# Editing a minibinder against a Halomicrobium DUF7344 protein

The target is a DUF7344 domain-containing protein from Halomicrobium: MSTTSLCLTADAWDDVFHALSAGLRRHVVLALNEASPEEWVQLPEAIAKRADVPGEESVRVQLHHIHLPVLAERDYVEWEADPLRVRRGPAFAEVGSAVECLVEETGGLPEQLVAGRTCAEPVERR

The starting minibinder: SRAEELFLKIKKSYDGYVALERMAKEFLEIFKFLMEDKIKKNAKSEEEYKKMMEAFEKRFEELKKFAEEIVEEYKEKQQ

Structure prediction before any mutation:
Amino acid sequence: MSTTSLCLTADAWDDVFHALSAGLRRHVVLALNEASPEEWVQLPEAIAKRADVPGEESVRVQLHHIHLPVLAERDYVEWEADPLRVRRGPAFAEVGSAVECLVEETGGLPEQLVAGRTCAEPVERR
Amino acid sequence: SRAEELFLKIKKSYDGYVALERMAKEFLEIFKFLMEDKIKKNAKSEEEYKKMMEAFEKRFEELKKFAEEIVEEYKEKQQ
């Protein structure tokens, strides 16, 4: 559990932002953040509720041919086809921590919606 | 705001106007997507959804102006 991974180089941040530039990839990362670190999650089932998916077959094709390869190229995930499933890769902490920080920020929402964790805790003075 | 603080932390990793401007656009787009998704999932009624979206849109415009001002200040130093 290292939030120091948010002290990334610009190149690493660019890779994270590229990975998160598609809604399906954001949802895959969110699902893996909620799963245990070694757990395989089944797709598209793990993201179907959250992703507002119009058709599972179309999503399965996009995940298989586009999105999982993009995420795997940078070692954020490891994945297999038939059955389609994904787990955290060696570099997942970079993208997972970034999503967690962004999700926990609330932009002036009513009191009932202010929930979540602080993005990162400094280990030194601020 | 906390979003502004996060933006500033990320900004420290970037050098150069082009890279900073690109990062700012990506940050804003992803932040908006995630917050709108969170609002949609958490709103309990259409009225609450509209109220949350209105509040968020106002704060998002403030964040956008903040980020644009930071990028513009950097651009002026490059000239």
């Amino acid at each position: 559990m290292s939030t120091t991974s948010l002290c990334l180089t610009a190149d690493a941040w660019d890779d994270v932002f590229h990975a998160l530039s598609a809604g399906l990839r954001r949802h895959v990362v969110l699902a893996l953040n909620e799963a245990s670190p070694e757990e395989w999650v089944q797709l598209p089932e793990a993201i179907a509720k959250r992703a507002d998916v119009p058709g599972e077959e179309s999503v399965r094709v996009q995940l298989h041919h586009i999105h999982l390869p993009v995420l795997a190229e940078r070692d954020y995930v490891e994945w297999e086809a038939d059955p389609l499933r994904v787990r955290r890769g060696p570099a997942f902490a970079e993208v997972g921590s970034a999503v967690e920080c962004l999700v926990e920020e609330t932009g002036g929402l009513p009191e009932q919606l202010v929930a979540g964790r602080t993005c990162a805790e400094p280990v030194e003075r601020r | 705001s906390r979003a502004e603080e996060l933006f500033l932390k990320i900004k420290k990793s970037y050098d150069g106007y082009v890279a900073l401007e690109r990062m700012a656009k990506e940050f804003l787009e992803i932040f908006k997507f995630l917050m709108e998704d969170k609002i949609k999932k958490n709103a309990k009624s259409e009225e609450e959804y509209k109220k949350m979206m209105e509040a968020f849109e106002k704060r998002f415009e403030e964040l956008k102006k903040f980020a644009e001002e930071i990028v513009e200040e950097y651009k002026e130093k490059q000239q």

Every structure and binding outcome here comes from prediction, and none has been measured.

Step 1. The Arg2Gln/Phe31Leu variant shows essentially unchanged predicted binding relative to the reference, the best design so far, which for now is the starting binder. On the binder's first helix, position 2 trades a salt bridge with the target's Glu105 for a backbone hydrogen bond to Gly107. On the second helix, Leu31 reaches the target's Thr106, where phenylalanine had no steady partner. Gains and losses may cancel, and neither edit is kept.

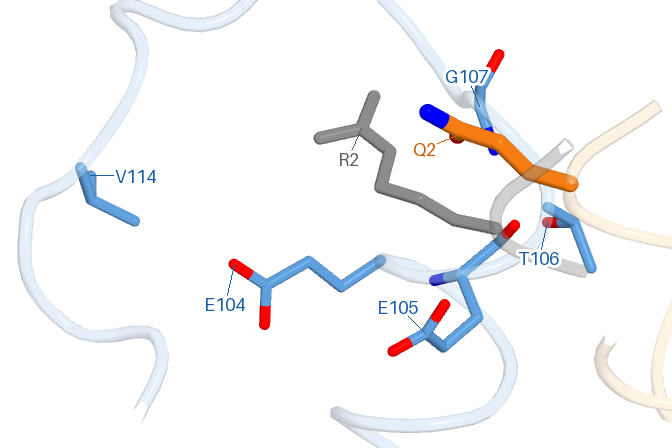
Arg2Gln near the target's Glu105, Thr106 and Gly107, with the old side chain gray, the new one orange and target residues blue. Throughout, dashed lines are the polar contacts of just the one model drawn; some don't hold up in repeat predictions, and the text doesn't count them.

Step 2. Predicted affinity for the Glu5Ala variant stays about the same. The binder shifts, but neither side chain at this first-helix position makes lasting contact with the target. The reference keeps Glu5.

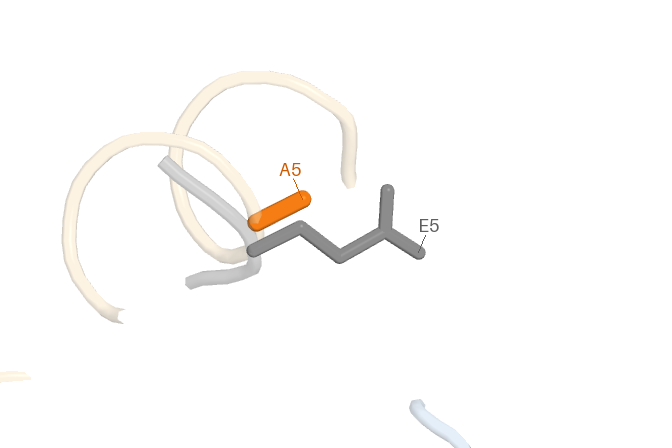
Glu5Ala, with no target residue close enough to draw.

Step 3. Note: Arg2Gln/Tyr14Asn is expected to weaken the complex, and it yields no reliable bound structure. In the reference, the binder's loop residue Tyr14 lies against the target's Ala10, Trp13 and Asp14 and hydrogen-bonds to that aspartate. Since Gln2 is tolerated in step 1, losing the broad aromatic ring is the likelier cause. Both edits are dropped.

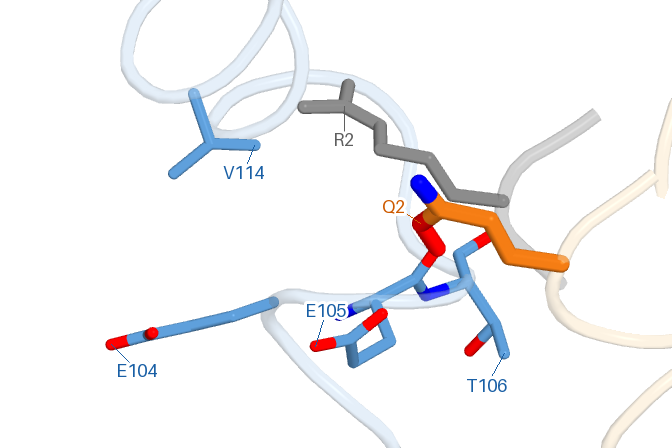
Arg2Gln near the target's Glu104, Glu105 and Thr106.

Step 4. Let's talk about Asp15Glu. It makes no real difference to predicted binding. The edit lengthens an acidic side chain in the binder's loop, but neither version engages the target, and the reference stands.

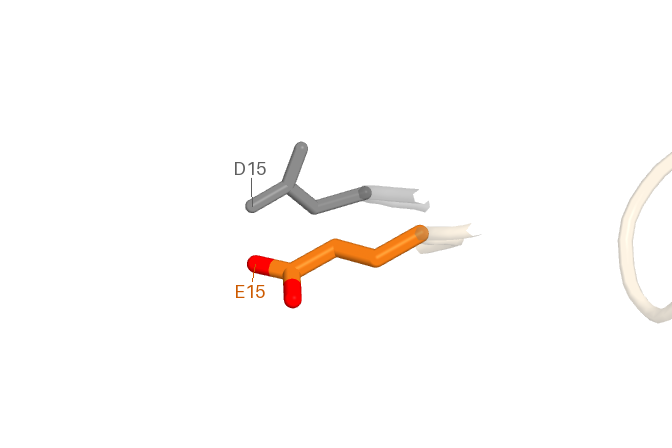
Asp15Glu, with no target residue within drawing range.

Step 5. The Ala3Met/Ser13Gln form of the binder is predicted to grip about as tightly as the reference. On the first helix, Met3 rests against the target's Glu105 and Thr106, where alanine only grazed Glu105. Gln13 spreads across the target's Leu8, Thr9 and Ala10 but gives up serine's hydrogen bond to the Leu8 backbone. The added surface brings no net benefit, and neither edit stays.

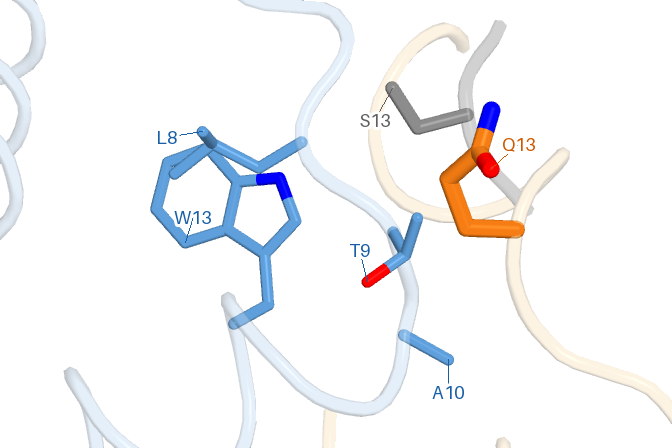
Ser13Gln beside the target's Leu8, Thr9, Ala10 and Trp13.

Step 6. Engineered into the reference, Ile10Leu/Asp37Met roughly preserves predicted binding. Leu10, on the first helix, keeps the target's Trp13 and adds Phe17. Met37, on the second, meets the target's Leu30, where aspartate brushed His27 and Arg50. However, the binder shifts, its Tyr14 leaving Trp13 and its Met23 leaving Phe17. This looks like an even exchange of hydrophobic contacts, and it is not kept.

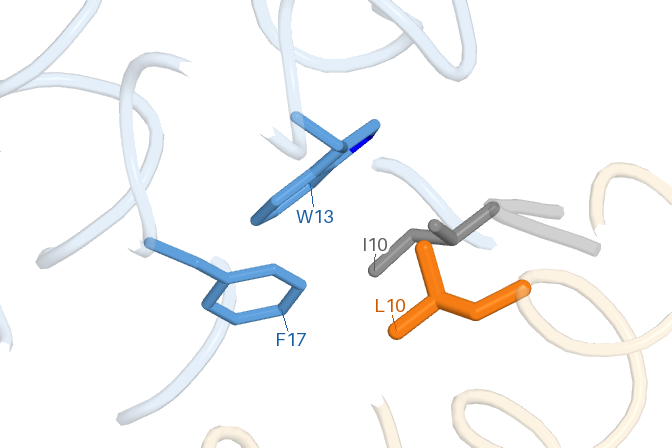
Ile10Leu beside the target's Trp13 and Phe17.

Step 7. The Lys9Leu variant shows greatly improved predicted binding. Lysine at this first-helix position had no steady partner, whereas leucine settles against the target's Leu6. Elsewhere, the binder's Phe31 gains the target's Leu102, while Tyr14 loses its close packing with Asp14. Pairing two nonpolar side chains probably helps by shielding both from water. This single edit gives the new reference.

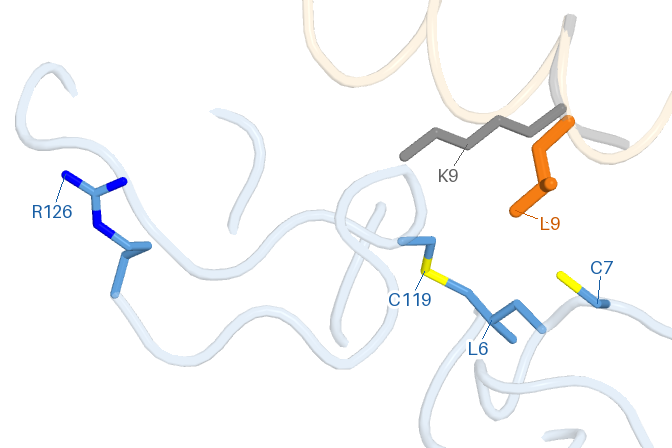
Lys9Leu near the target's Leu6, Cys7, Cys119 and Arg126.

Step 8. Predicted affinity for the Ile30Phe/Met35Phe variant goes down sharply. Both edits are on the second helix. Phe30 keeps isoleucine's target partners, Phe17 and Leu20, and adds Arg26, Val99 and Leu102. Position 35 moves from the target's Val103 to Glu105, Thr106 and Leu109. The binder shifts, and its Lys38 loses a hydrogen bond to the Val103 backbone. The rings may be too bulky for the original fit, and both are discarded.

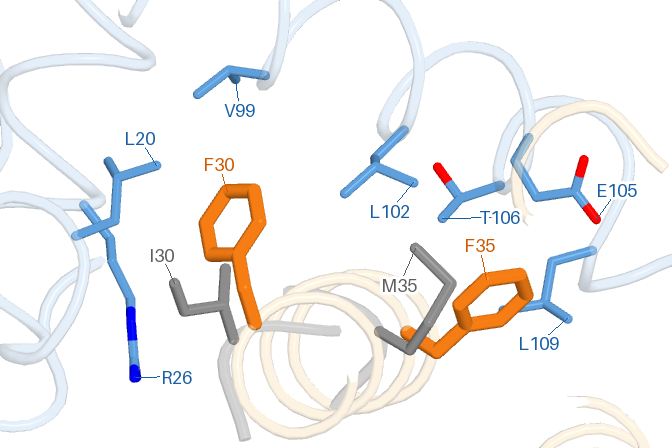
Ile30Phe/Met35Phe among the target's Leu20, Arg26, Val99, Leu102, Glu105, Thr106 and Leu109.

Step 9. Note: Phe31Trp/Phe33Leu is expected to strengthen the complex. On the second helix, Trp31 stays against the target's Leu102 and adds a hydrogen bond to its backbone, something phenylalanine's ring cannot donate. Leu33 keeps the target's Arg26 but releases Gly23 and His27. The binder's Asp37 now touches His27 and switches its salt bridge from Arg50 to Arg26. Either edit could be responsible, and both enter the reference.

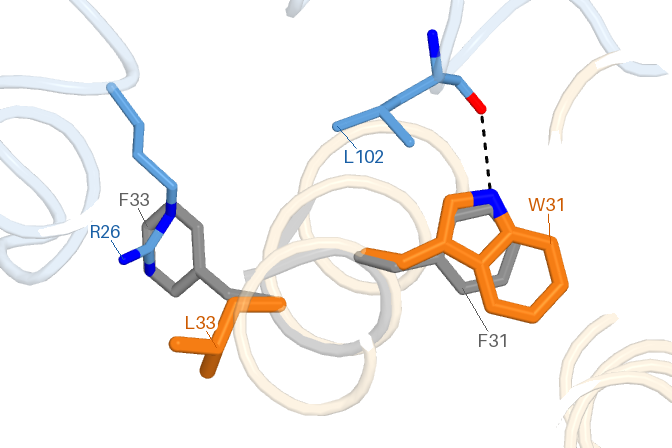
Phe31Trp/Phe33Leu with the target's Arg26 and Leu102, the old binder overlaid on the new pose.

Step 10. Let's talk about Lys12His/Leu34Tyr. It badly hurts predicted binding, and no dependable pose emerges. In the reference, Lys12 on the first helix only skims the target's Arg126, while Leu34 on the second nestles among Arg26, Val99 and Leu102. A larger, hydroxyl-tipped ring may not fit there, though the histidine cannot be ruled out. The reference stands.

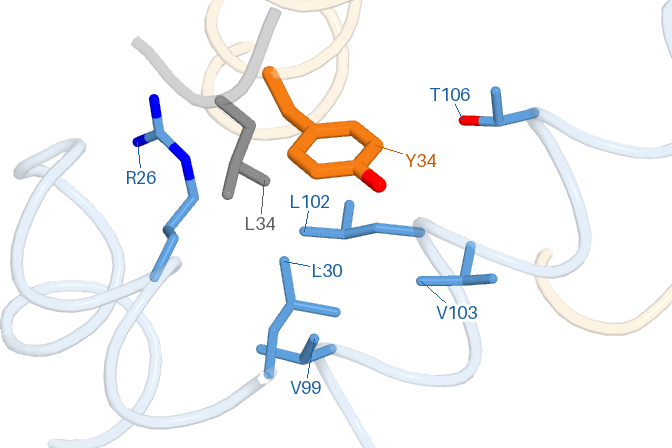
Leu34Tyr among the target's Arg26, Leu30, Val99, Leu102, Val103 and Thr106.

Step 11. The Ser13Trp/Met23Tyr form of the binder is predicted to grip far less tightly. The new tryptophan reaches the target's Trp13, Glu121 and Pro122 but forfeits the hydrogen bond to the Leu8 backbone. Tyr23, on the second helix, touches the target's Phe17 as methionine did. Meanwhile, the binder's Leu9 loses the target's Leu6, and Tyr14 loses Trp13 and a backbone hydrogen bond to Ala10. The added bulk seems to displace useful neighbors, and neither edit is kept.

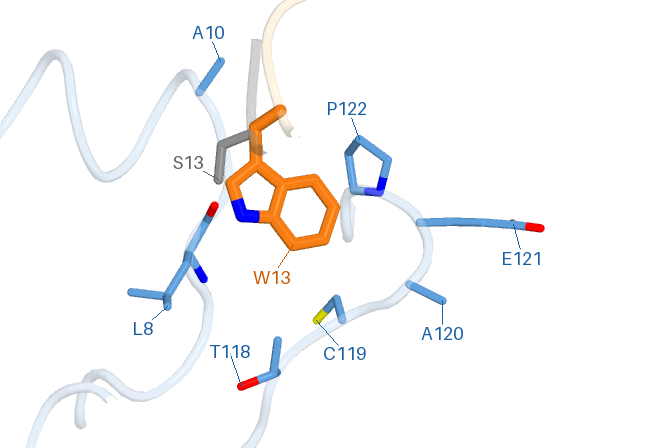
Ser13Trp near the target's Leu8, Ala10, Glu121 and Pro122.

Step 12. Engineered into the reference, Ile30Thr/Lys41Met tightens predicted binding. On the second helix, the smaller Thr30 keeps the target's Phe17 and Leu20. Lys41 had a salt bridge with the target's Glu34 but sat near the like-charged Arg50, whereas neutral Met41 lies against Arg50 and His27. Relieving that repulsion plausibly outweighs the lost bridge, although the two edits are not tested separately. Both join the reference.

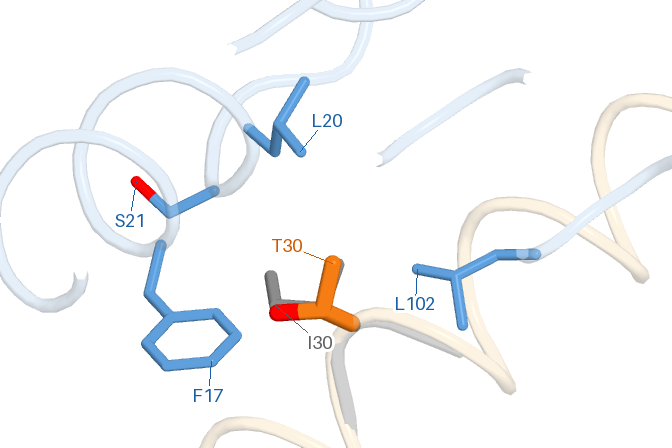
Ile30Thr beside the target's Phe17, Leu20, Ser21 and Leu102.

Step 13. The Leu9Gly/Phe27Leu variant shows greatly reduced predicted binding. Gly9 loses leucine's contacts with the target's Leu6 and Leu113, while Leu27 on the second helix still meets Phe17 and Leu102. The binder shifts, and its Arg2 and Glu5 lose backbone hydrogen bonds to the target's Thr106 and Leu109. Given step 7, removing Leu9 is the leading suspect, and glycine also tends to destabilize helices. Both edits are dropped.

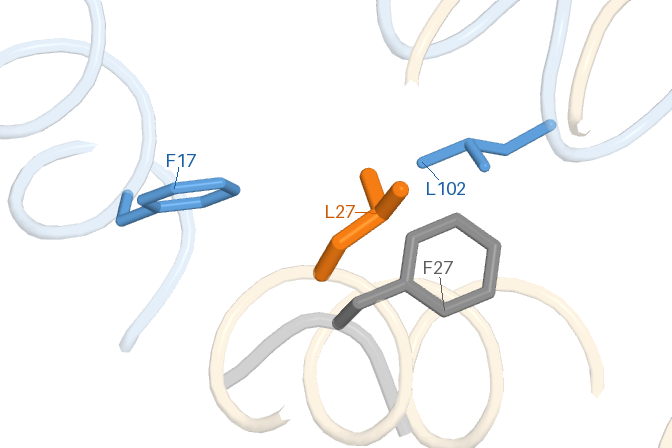
Phe27Leu beside the target's Phe17 and Leu102.

Step 14. Predicted affinity for the Asp37Asn variant stays about the same. The neutral amide gives up the salt bridge with the target's Arg26 and only brushes His27, Leu30 and Arg50. Farther away, the binder's Leu6 and Ser13 gain contacts while Arg2 and Glu5 lose hydrogen bonds. The charge at position 37 appears dispensable, in line with step 6, but the reference keeps it.

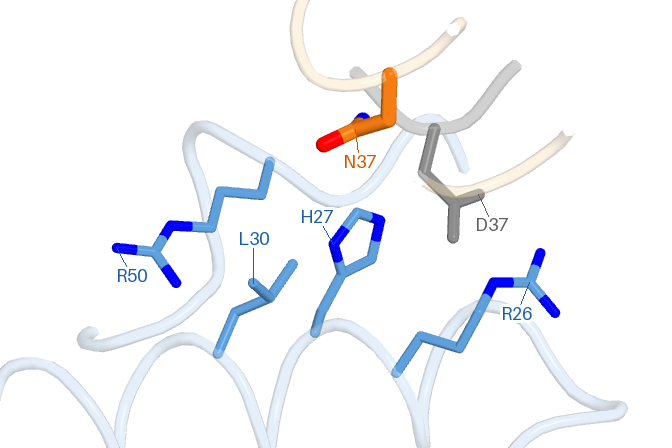
Asp37Asn near the target's Arg26, His27, Leu30 and Arg50.

Step 15. Note: Arg2Pro/Glu5Phe is expected to weaken the complex. Pro2 touches the target's Glu104 in place of Cys101 and Thr106, while Phe5 keeps Leu109 and Val114 but loses Gly108. Both backbone hydrogen bonds, to Thr106 and Leu109, disappear. Step 14 tolerates that loss, so the binder's shift, which separates its Leu9 from the target's Leu6, may matter more. Neither edit stays.

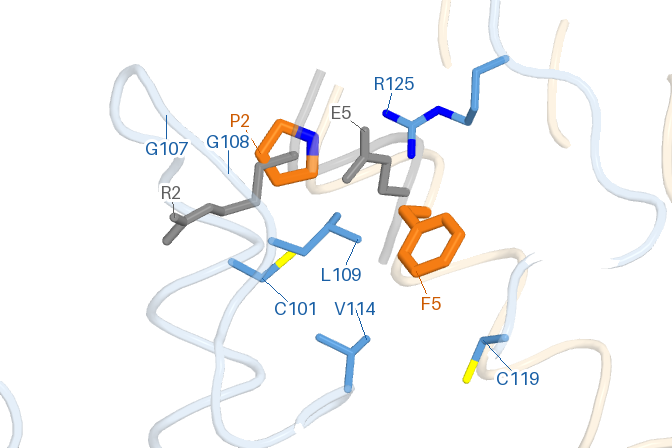
Arg2Pro/Glu5Phe near the target's Cys101, Gly108, Leu109 and Val114.

Step 16. Let's talk about Arg2Leu. It leaves predicted binding much as it was. Leucine keeps the target's Cys101 and adds Glu104, without arginine's hydrogen bond to Thr106. The binder's Glu5 also loses its bond to Leu109, and Leu9 parts from Leu113. These contacts look replaceable, and the reference is unchanged.

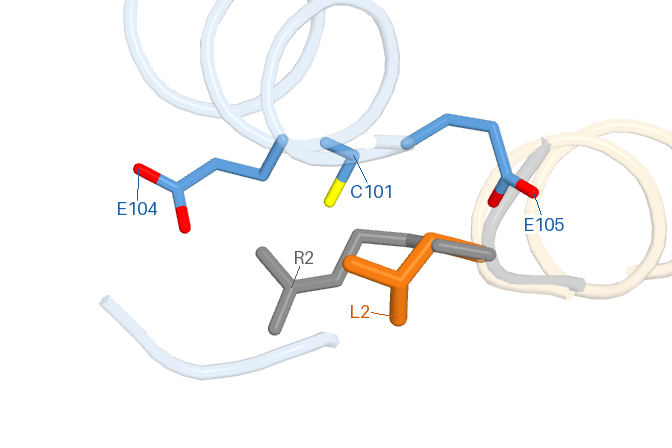
Arg2Leu near the target's Cys101, Glu104 and Glu105, the old binder overlaid on the new pose.

Step 17. The Leu6Trp/Ser13Gly form of the binder is predicted to grip far less tightly. Where the binder's Leu6 touched the target's Leu102, tryptophan also presses against Trp13, Ala98, Cys101, Leu109, Pro110 and Leu113. The binder's Glu5 loses Leu109, and Leu9 loses Leu113. Gly13 exchanges serine's hold on the target's Leu8 and Thr9 for a backbone hydrogen bond with Ala10. Crowding, a more flexible first helix or both could explain the drop, and the pair is discarded.

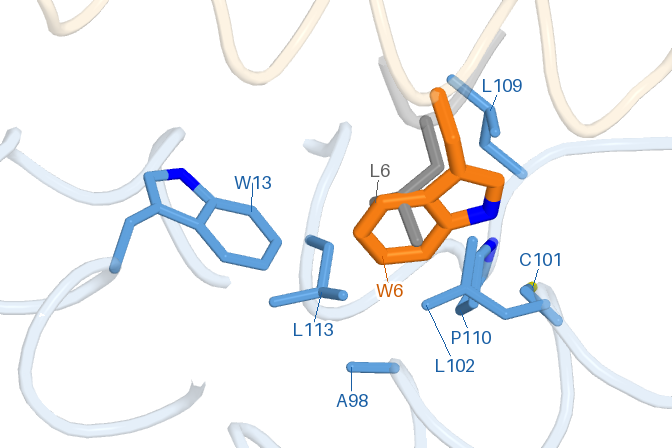
Leu6Trp among the target's Trp13, Ala98, Cys101, Leu102, Leu109, Pro110 and Leu113.

The best design overall is the reference from step 12, carrying Lys9Leu/Ile30Thr/Phe31Trp/Phe33Leu/Lys41Met. Its modelled interface is confident, and it is predicted to bind far better than the starting binder.

Its sequence: SRAEELFLLIKKSYDGYVALERMAKEFLETWKLLMEDKIKMNAKSEEEYKKMMEAFEKRFEELKKFAEEIVEEYKEKQQ

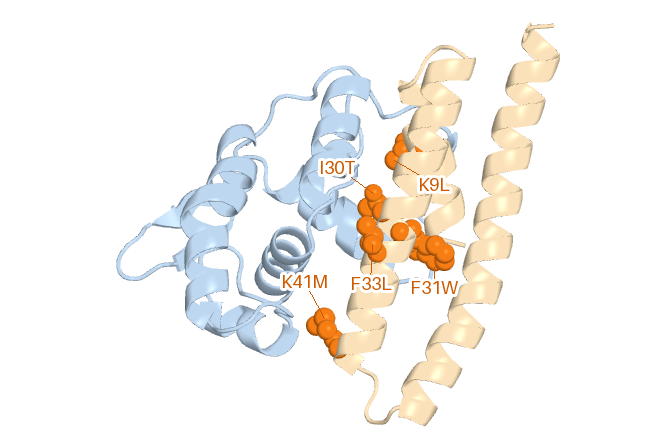
The final complex, with the target pale blue, the binder pale orange and side chains that differ from the start shown as orange spheres.

For this target, the predictions favor a closely fitted, mostly nonpolar face. The clearest preference is leucine at binder position 9, against the target's Leu6 and Leu113. The binder's Leu6, Ile10, Met23, Phe27 and Leu34 cover the patch around the target's Trp13, Phe17 and Leu102, and Tyr14 supplies both a ring and hydrogen bonds near Ala10 and Asp14.

Judging from paired edits, the predictions also favor a hydrogen-bonding aromatic at binder position 31, modest side chains at 30 and 33, and an uncharged one at 41 beside the target's Arg50. Positions 2 and 37 tolerate losing their charges.

What the predictions disfavor, again from pairs, is large rings at binder positions 6, 13, 23, 30, 34 or 35, glycine at 9 or 13, a small replacement for Tyr14, and proline at 2 combined with phenylalanine at 5. Extra contacts appear to help only when the existing fit survives.